Mutating a minibinder against a DUF58 protein

The starting design is a 65-residue minibinder with a short strand and two helices, and modelling cannot reliably place it on its target, a DUF58 domain-containing protein from Alphaproteobacteria. All structures here are predicted, and every outcome is computed from them rather than measured.

Target sequence: MRPNPALLEQLMTAKLVPSLAQPSVGTGERRSRTKGPGIEFIDHRPYQPGDDTRHLDAYVMARSGEAVIREYALMRQVPITIVLDTSASMAEKRDVAGQIAQVFGFVGLAAGDRVQVAAPRGGALHLGPRLQGTQRAEILFDEIATAEAGPALDLTPLLRAAQSQRGLMIIISDWWDEGLAAQLPLAAAAGQEVLGIQLLAPIERDPTALGQGVMTLEDQESGAEIDVRLDSATLSAYTRAVTSWQQDLGQTFRRFSWHFLTLGTEDPLDDFFLRRCRGLGILT

Starting design: EPVDASGRRLRIPLSEEDRASLRRLRAGEPRSDEDAFRAARALLAGFVLDNREVQRRERERRARQ

Predicted structure:
Amino acid sequence: MRPNPALLEQLMTAKLVPSLAQPSVGTGERRSRTKGPGIEFIDHRPYQPGDDTRHLDAYVMARSGEAVIREYALMRQVPITIVLDTSASMAEKRDVAGQIAQVFGFVGLAAGDRVQVAAPRGGALHLGPRLQGTQRAEILFDEIATAEAGPALDLTPLLRAAQSQRGLMIIISDWWDEGLAAQLPLAAAAGQEVLGIQLLAPIERDPTALGQGVMTLEDQESGAEIDVRLDSATLSAYTRAVTSWQQDLGQTFRRFSWHFLTLGTEDPLDDFFLRRCRGLGILT
Amino acid sequence: EPVDASGRRLRIPLSEEDRASLRRLRAGEPRSDEDAFRAARALLAGFVLDNREVQRRERERRARQ
């Protein structure tokens, strides 16, 4: 697989923006969200003699009487890890998941960030080479395209390899494995920010195409059989559970001030990157 | 019109939690949203694997020609 070249051309000047470089979510009016080339608002701090008075926050001063400075982060090169889920549930989604990974990786390379691919190999999560610059794009694309089918994601090797260096992990998965979400606090403790990308097939979002009736499930390992009635009540309960599950995941990411985005395998990738990611400040 | 899926047979990997949820549904017990979620997910996995196997066999057949 390879991404659409026209999409890559439109992203040549884009940059991934970690949420830590974005304005903090706080007590509302005392914060503002500002986007500009190479500089993002982070937070407020008390004014100190020698500070640039052009960064004083007039709103806070008018309300509180305190002189505070709007702090801005310099845009730095960011270590980016593209984490690709290749577990069995991803099998039908692999081509689209790979293209999403390739586009995110390309944006990192074009902006001069250090980019690695983490994908299963030999039954465990494997870190590919650290890449920089668009002349390395084909290596990045090949790492993603040739990733092996593997088990559920275990982030431990990535978190150990990070050695407390701050970075951005972009995790592309369907998130069906509860163990993946349970690892998010460990990523935070290791100084990593996570951008969560949930990719679902249309039938996983709305399973009415499965039909109704009595089906036989055979356990692949034991050969045991269970007859299951699939009816409208079961399908409705499934839909409620999926909605609740996605909301709970979103809440978890919001608690860390991280972004969580969902899309379908048939959703246009140009709309996802050029409108949705830019609109949320994930991309410039 | 509803699709009739009766009589379909799906081979899937099942966890112990999946089997427990399916036994509850088979027994006609009141189901929780979690049980419904696991049962439907198990059926989806079986449907996905069945479709992939057909497509894989077709690719292998074509490659031998």

Each mutant is made from, and compared with, the current lead, meaning the best design so far. All mutations are in the binder.

1. What happens on changing arginine 52 to aspartate? Prediction: The mutant is about level with the starting design, which remains the current lead. This reverses a charge in the second helix, but neither version has a dependable position on the target, so contacts offer no explanation.

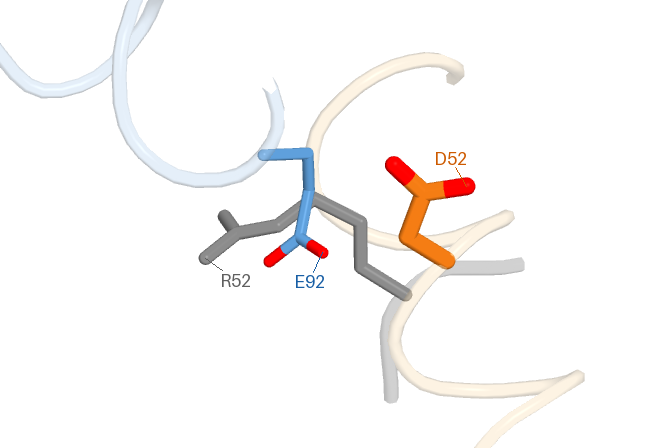
Arginine 52 to aspartate is shown with target Glu92 and the old binder laid onto the new pose, with the old side chain gray, the new one orange and the target residue blue. Only one of the repeated predictions is pictured each time, with dashes for its possible hydrogen bonds; the text goes by what most predictions agree on, which may be fewer bonds.

2. How does the design fare with aspartate 4 to threonine and aspartate 50 to alanine? Prediction: The modelled interface improves greatly, and this mutant becomes the current lead. The binder now has a defined placement: Ala50 in its second helix rests against target Leu210, which its loop residue Thr4 just grazes. Removing negative charges near this hydrophobic side chain plausibly makes it easier to cover, though neither mutation is tested alone.

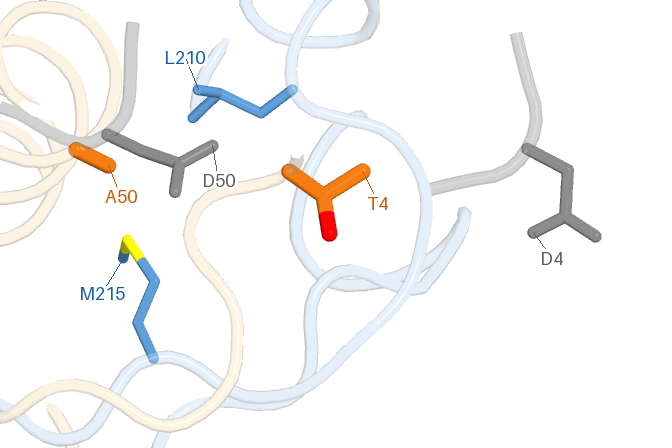
Aspartate 4 to threonine and aspartate 50 to alanine are shown with target Leu210 and Met215, the old binder laid onto the new pose.

3. What follows from phenylalanine 37 to alanine with valine 48 to lysine? Prediction: The pair is computed to be unfavorable and is dropped. In the second helix, Phe37 lies against target Trp176, Glu178 and Trp245, whereas alanine reaches only Trp245. Further along, Val48 brushes target Ile203 and Glu204. Lysine there forms a salt bridge with Glu204 and a hydrogen bond to the backbone of target Ser89, but also approaches target Lys93. Lost aromatic packing, charge repulsion or both may outweigh the new bonds.

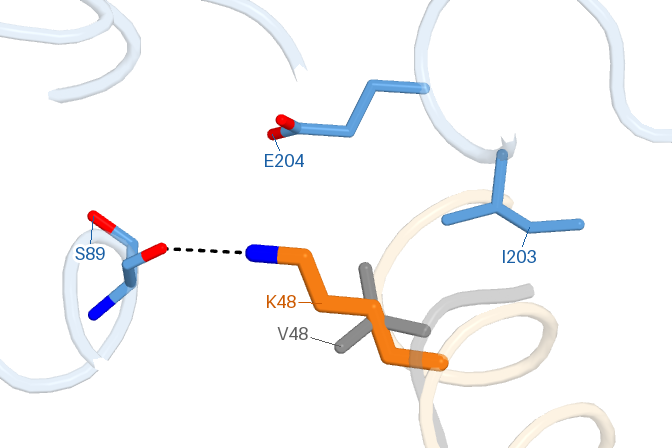
Valine 48 to lysine is shown with target Ser89, Ile203 and Glu204.

4. What is the effect of leucine 14 to arginine with glycine 46 to valine? Prediction: This is a far poorer predicted binder, and the current lead stands. The mutant has no reliable placement. Previously, loop residue Leu14 nestles against target Leu217, Glu218 and Asp219, while Gly46 in the second helix skims target Met215 and Leu217. Arginine may put charge in a sheltered spot, or valine may crowd a close approach.

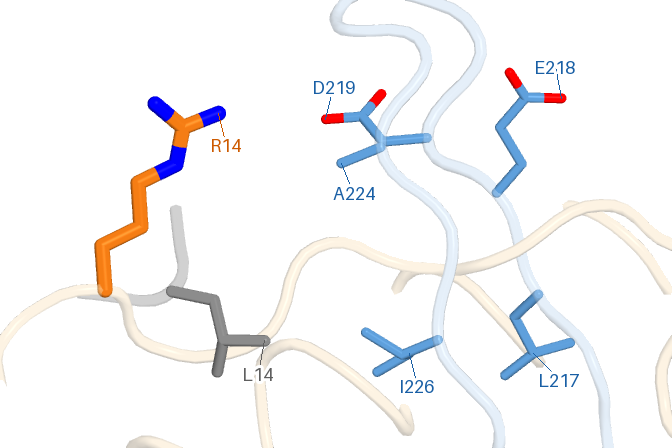
Leucine 14 to arginine is shown with target Leu217, Glu218, Asp219, Ala224 and Ile226.

5. What does alanine 5 to tyrosine do? Prediction: Predicted affinity is essentially unchanged, so alanine stays. This loop position goes from having no consistent contact to lying against target Met215, with no evident benefit from the added ring.

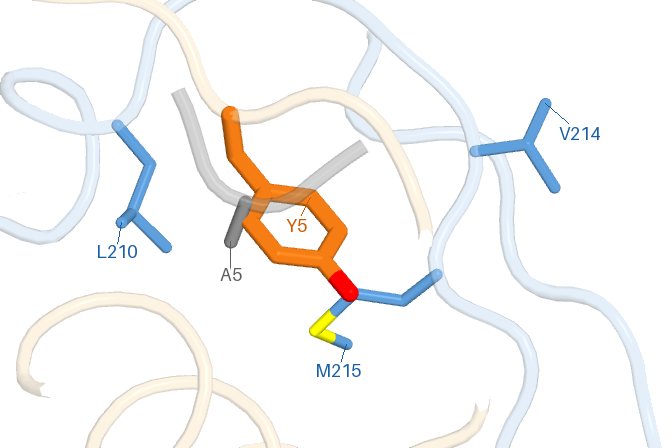
Alanine 5 to tyrosine is shown with target Leu210, Val214 and Met215.

6. How does arginine 26 to glutamine compare? Prediction: Predicted affinity increases, making this the current lead. In the first helix, Arg26 leans on target Ile226 and hydrogen bonds to the backbone of target Asp227. Glutamine gives up that packing, keeps the bond and adds hydrogen bonding with target Arg229. Elsewhere, binder Thr4 and Ala5 settle against target Gly211 and Leu210, while binder Arg9 and Phe47 lose some packing. The gain may reflect shedding arginine's length or charge, or these wider adjustments.

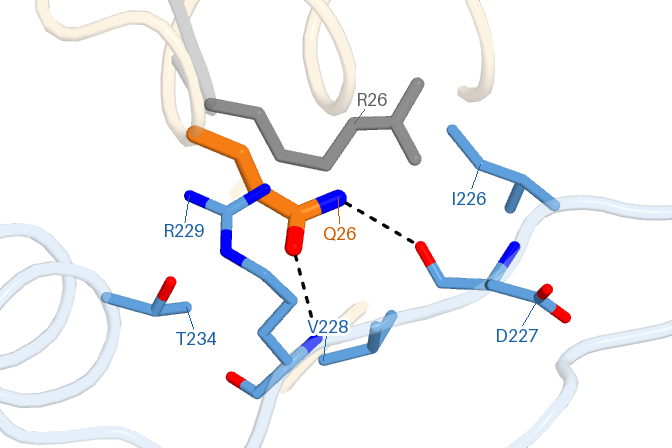
Arginine 26 to glutamine is shown with target Ile226, Asp227, Val228 and Arg229.

7. What happens with leucine 22 to aspartate and phenylalanine 37 to valine? Prediction: The modelled interface deteriorates sharply, and neither is kept. The binder shifts, and Val37 only grazes target Ala237 and Arg240, abandoning the tryptophans that Phe37 covers. In the first helix, Asp22 still meets target Ile226, but sets a charge against a hydrophobic side chain. Either change could be responsible.

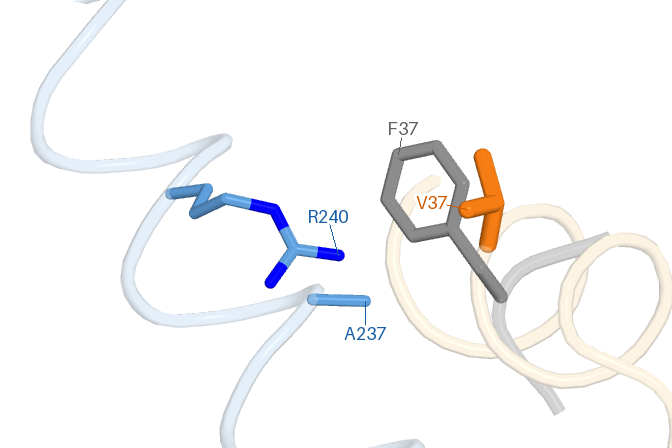
Phenylalanine 37 to valine is shown with target Ala237 and Arg240, the old binder laid onto the new pose.

8. What comes of phenylalanine 37 to tyrosine? Prediction: The mutation is computed to be roughly neutral, and phenylalanine stays. Tyrosine preserves the packing against target Trp176, Glu178 and Trp245 and adds hydrogen bonds to Trp245 and the Trp176 backbone. Meanwhile binder Arg41 loses its salt bridge to Glu178, perhaps offsetting them. Either aromatic ring appears to suit this patch.

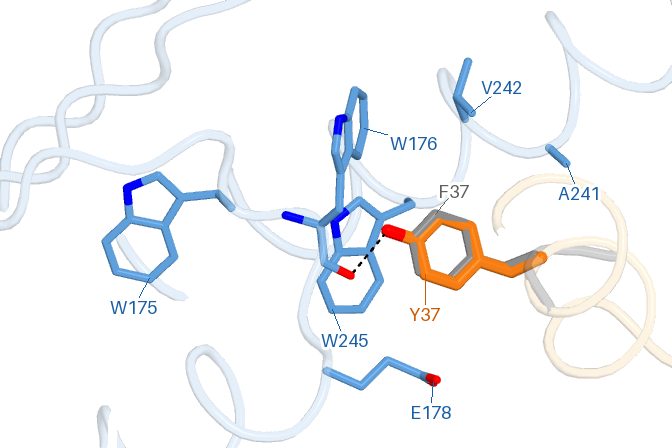
Phenylalanine 37 to tyrosine is shown with target Trp176, Glu178 and Trp245.

9. What results from arginine 8 to methionine with leucine 10 to isoleucine? Prediction: The mutant is a better predicted binder and becomes the current lead. Before and after, loop position 8 pairs its backbone with target Thr216, while strand position 10 pairs with target Thr216 and Glu218 and touches Leu217 between them. Binder Ala50 loses its packing against target Leu210. These contacts do not explain the gain, although isoleucine's preference for strands might contribute.

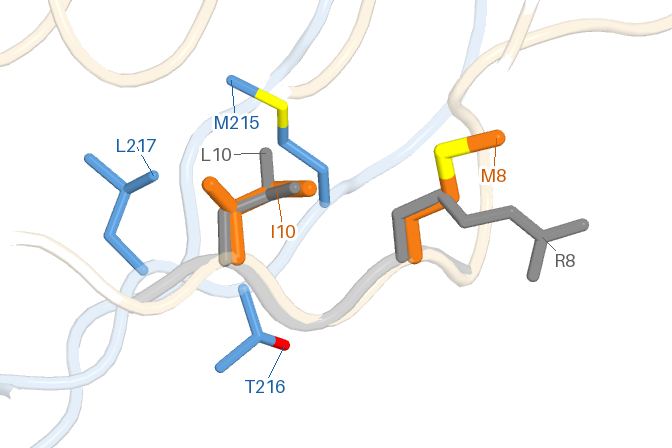
Arginine 8 to methionine and leucine 10 to isoleucine are shown with target Met215, Thr216 and Leu217.

10. How do leucine 44 to arginine and asparagine 51 to tyrosine fare? Prediction: The modelled interface is about as good as before, and neither is carried forward. Both lie in the second helix. Arg44 retains leucine's contacts with target Trp176 and Glu204 and adds a salt bridge to the latter, but sits near positively charged target Lys93. Tyr51 extends asparagine's reach from target Ile203 to Ala209 and Leu210. Gains and costs may cancel.

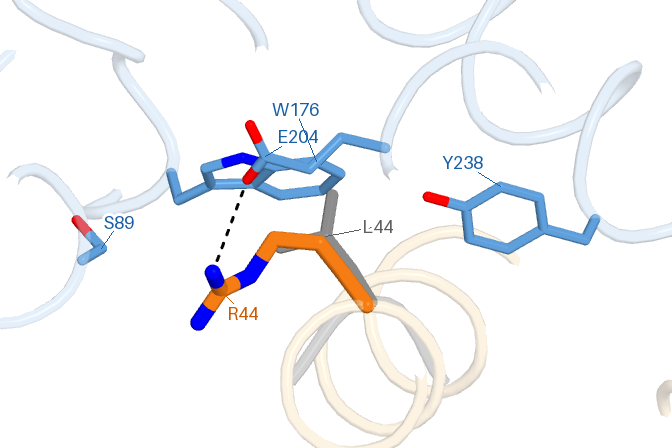
Leucine 44 to arginine is shown with target Ser89, Trp176, Glu204 and Tyr238.

11. What is the effect of phenylalanine 47 to tyrosine? Prediction: Predicted affinity holds about steady, and the current lead is retained. From the second helix, either ring fits among target Pro207, Leu210, Met215 and Tyr238, though tyrosine loses contact with target Leu235. This largely hydrophobic site seems to tolerate a hydroxyl without rewarding it.

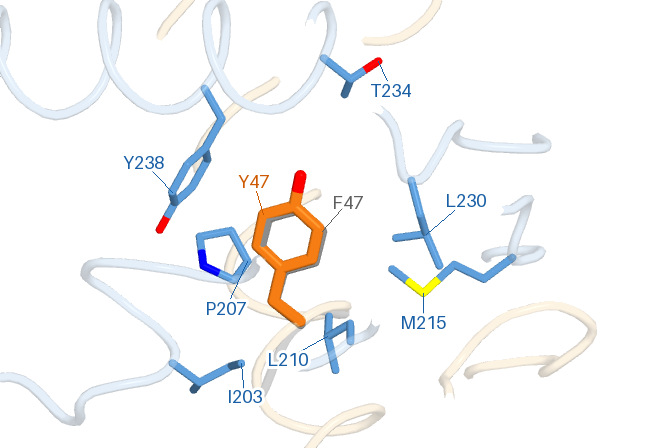
Phenylalanine 47 to tyrosine is shown with target Pro207, Leu210, Met215 and Tyr238.

12. What does glutamine 26 to methionine do? Prediction: This is a comparable predicted binder, so glutamine remains. Methionine trades glutamine's side-chain hydrogen bonds for packing against target Ile226 and Val228, while its own backbone still bonds to target Arg229. Glutamine's amide therefore seems dispensable. What both residues share, unlike arginine, is neutrality and that backbone bond.

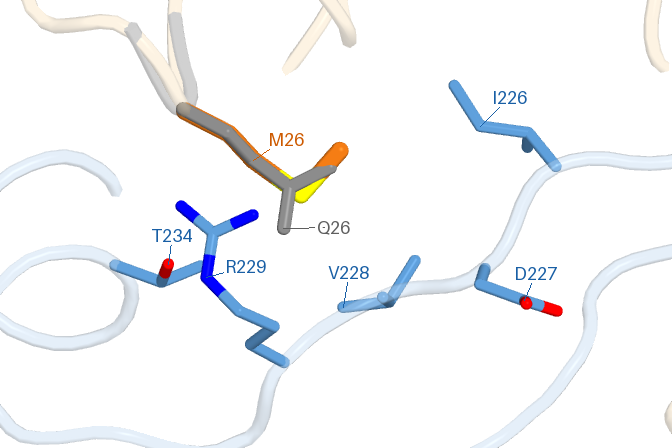
Glutamine 26 to methionine is shown with target Ile226, Asp227, Val228 and Arg229.

13. What follows from alanine 40 to leucine with leucine 44 to phenylalanine? Prediction: The pair is computed to be strongly unfavorable and is set aside. In the second helix, Ala40 sits against target Tyr238, whereas leucine instead meets target Trp176, Ala241, Val242 and Trp245. Phe44 keeps leucine's partners, and binder Val48 loses contact with target Glu204. The extra bulk may disturb how the helix seats, but the two mutations cannot be judged separately.

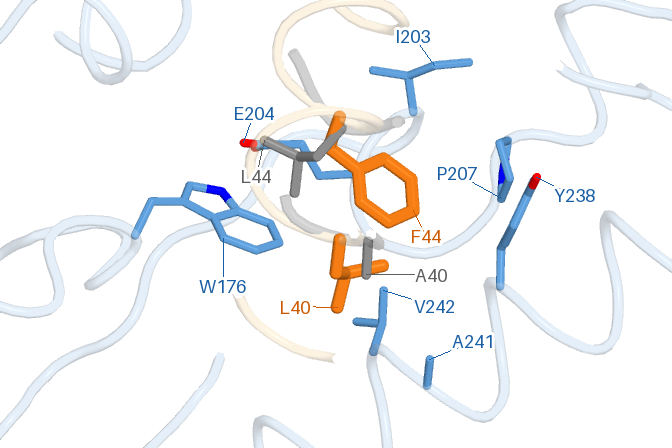
Alanine 40 to leucine and leucine 44 to phenylalanine are shown with target Trp176, Glu204, Tyr238, Ala241 and Val242.

14. How does arginine 23 to tryptophan compare? Prediction: There is little change in predicted affinity, and arginine stays. In the first helix, Arg23 only skims target Ile226. Tryptophan makes fuller contact, but the position appears to be peripheral.

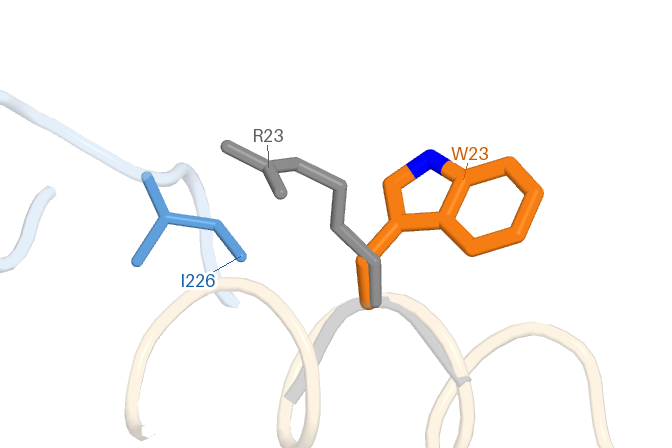
Arginine 23 to tryptophan is shown with target Ile226.

The best design overall is mutant 9, a far better predicted binder than the start, with a confidently modelled interface. It carries aspartate 4 to threonine, arginine 8 to methionine, leucine 10 to isoleucine, arginine 26 to glutamine and aspartate 50 to alanine.

Final design: EPVTASGMRIRIPLSEEDRASLRRLQAGEPRSDEDAFRAARALLAGFVLANREVQRRERERRARQ

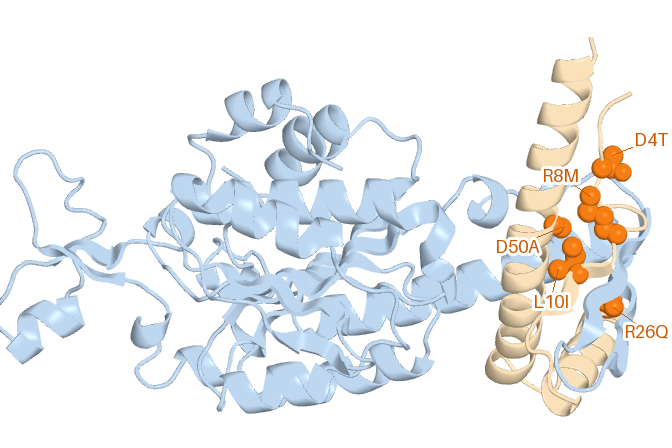
The whole final complex is shown with the target pale blue, the binder pale orange and the side chains that differ from the start as orange spheres.

The predictions favor a binder whose residues 7 to 12 pair through backbone hydrogen bonds with the target stretch from Val214 to Gln220. Met8 and Ile10 are favored together, and hydrophobic Leu14 lies just beyond them. The predictions also favor uncharged residues at binder positions 4 and 50, near target Leu210, and glutamine or methionine at binder position 26.

Along the binder's second helix, the favored pattern is an aromatic ring at 37 against target Trp176 and Trp245, another at 47 by target Met215 and Tyr238, and small residues at 40 and 46. Binder changes to avoid, each inferred from paired mutations, are shrinking 37, putting charge at 14, 22 or 48, enlarging 46, and enlarging 40 and 44 together. Extra contact alone, as at binder positions 5 and 23, does not ensure higher predicted affinity.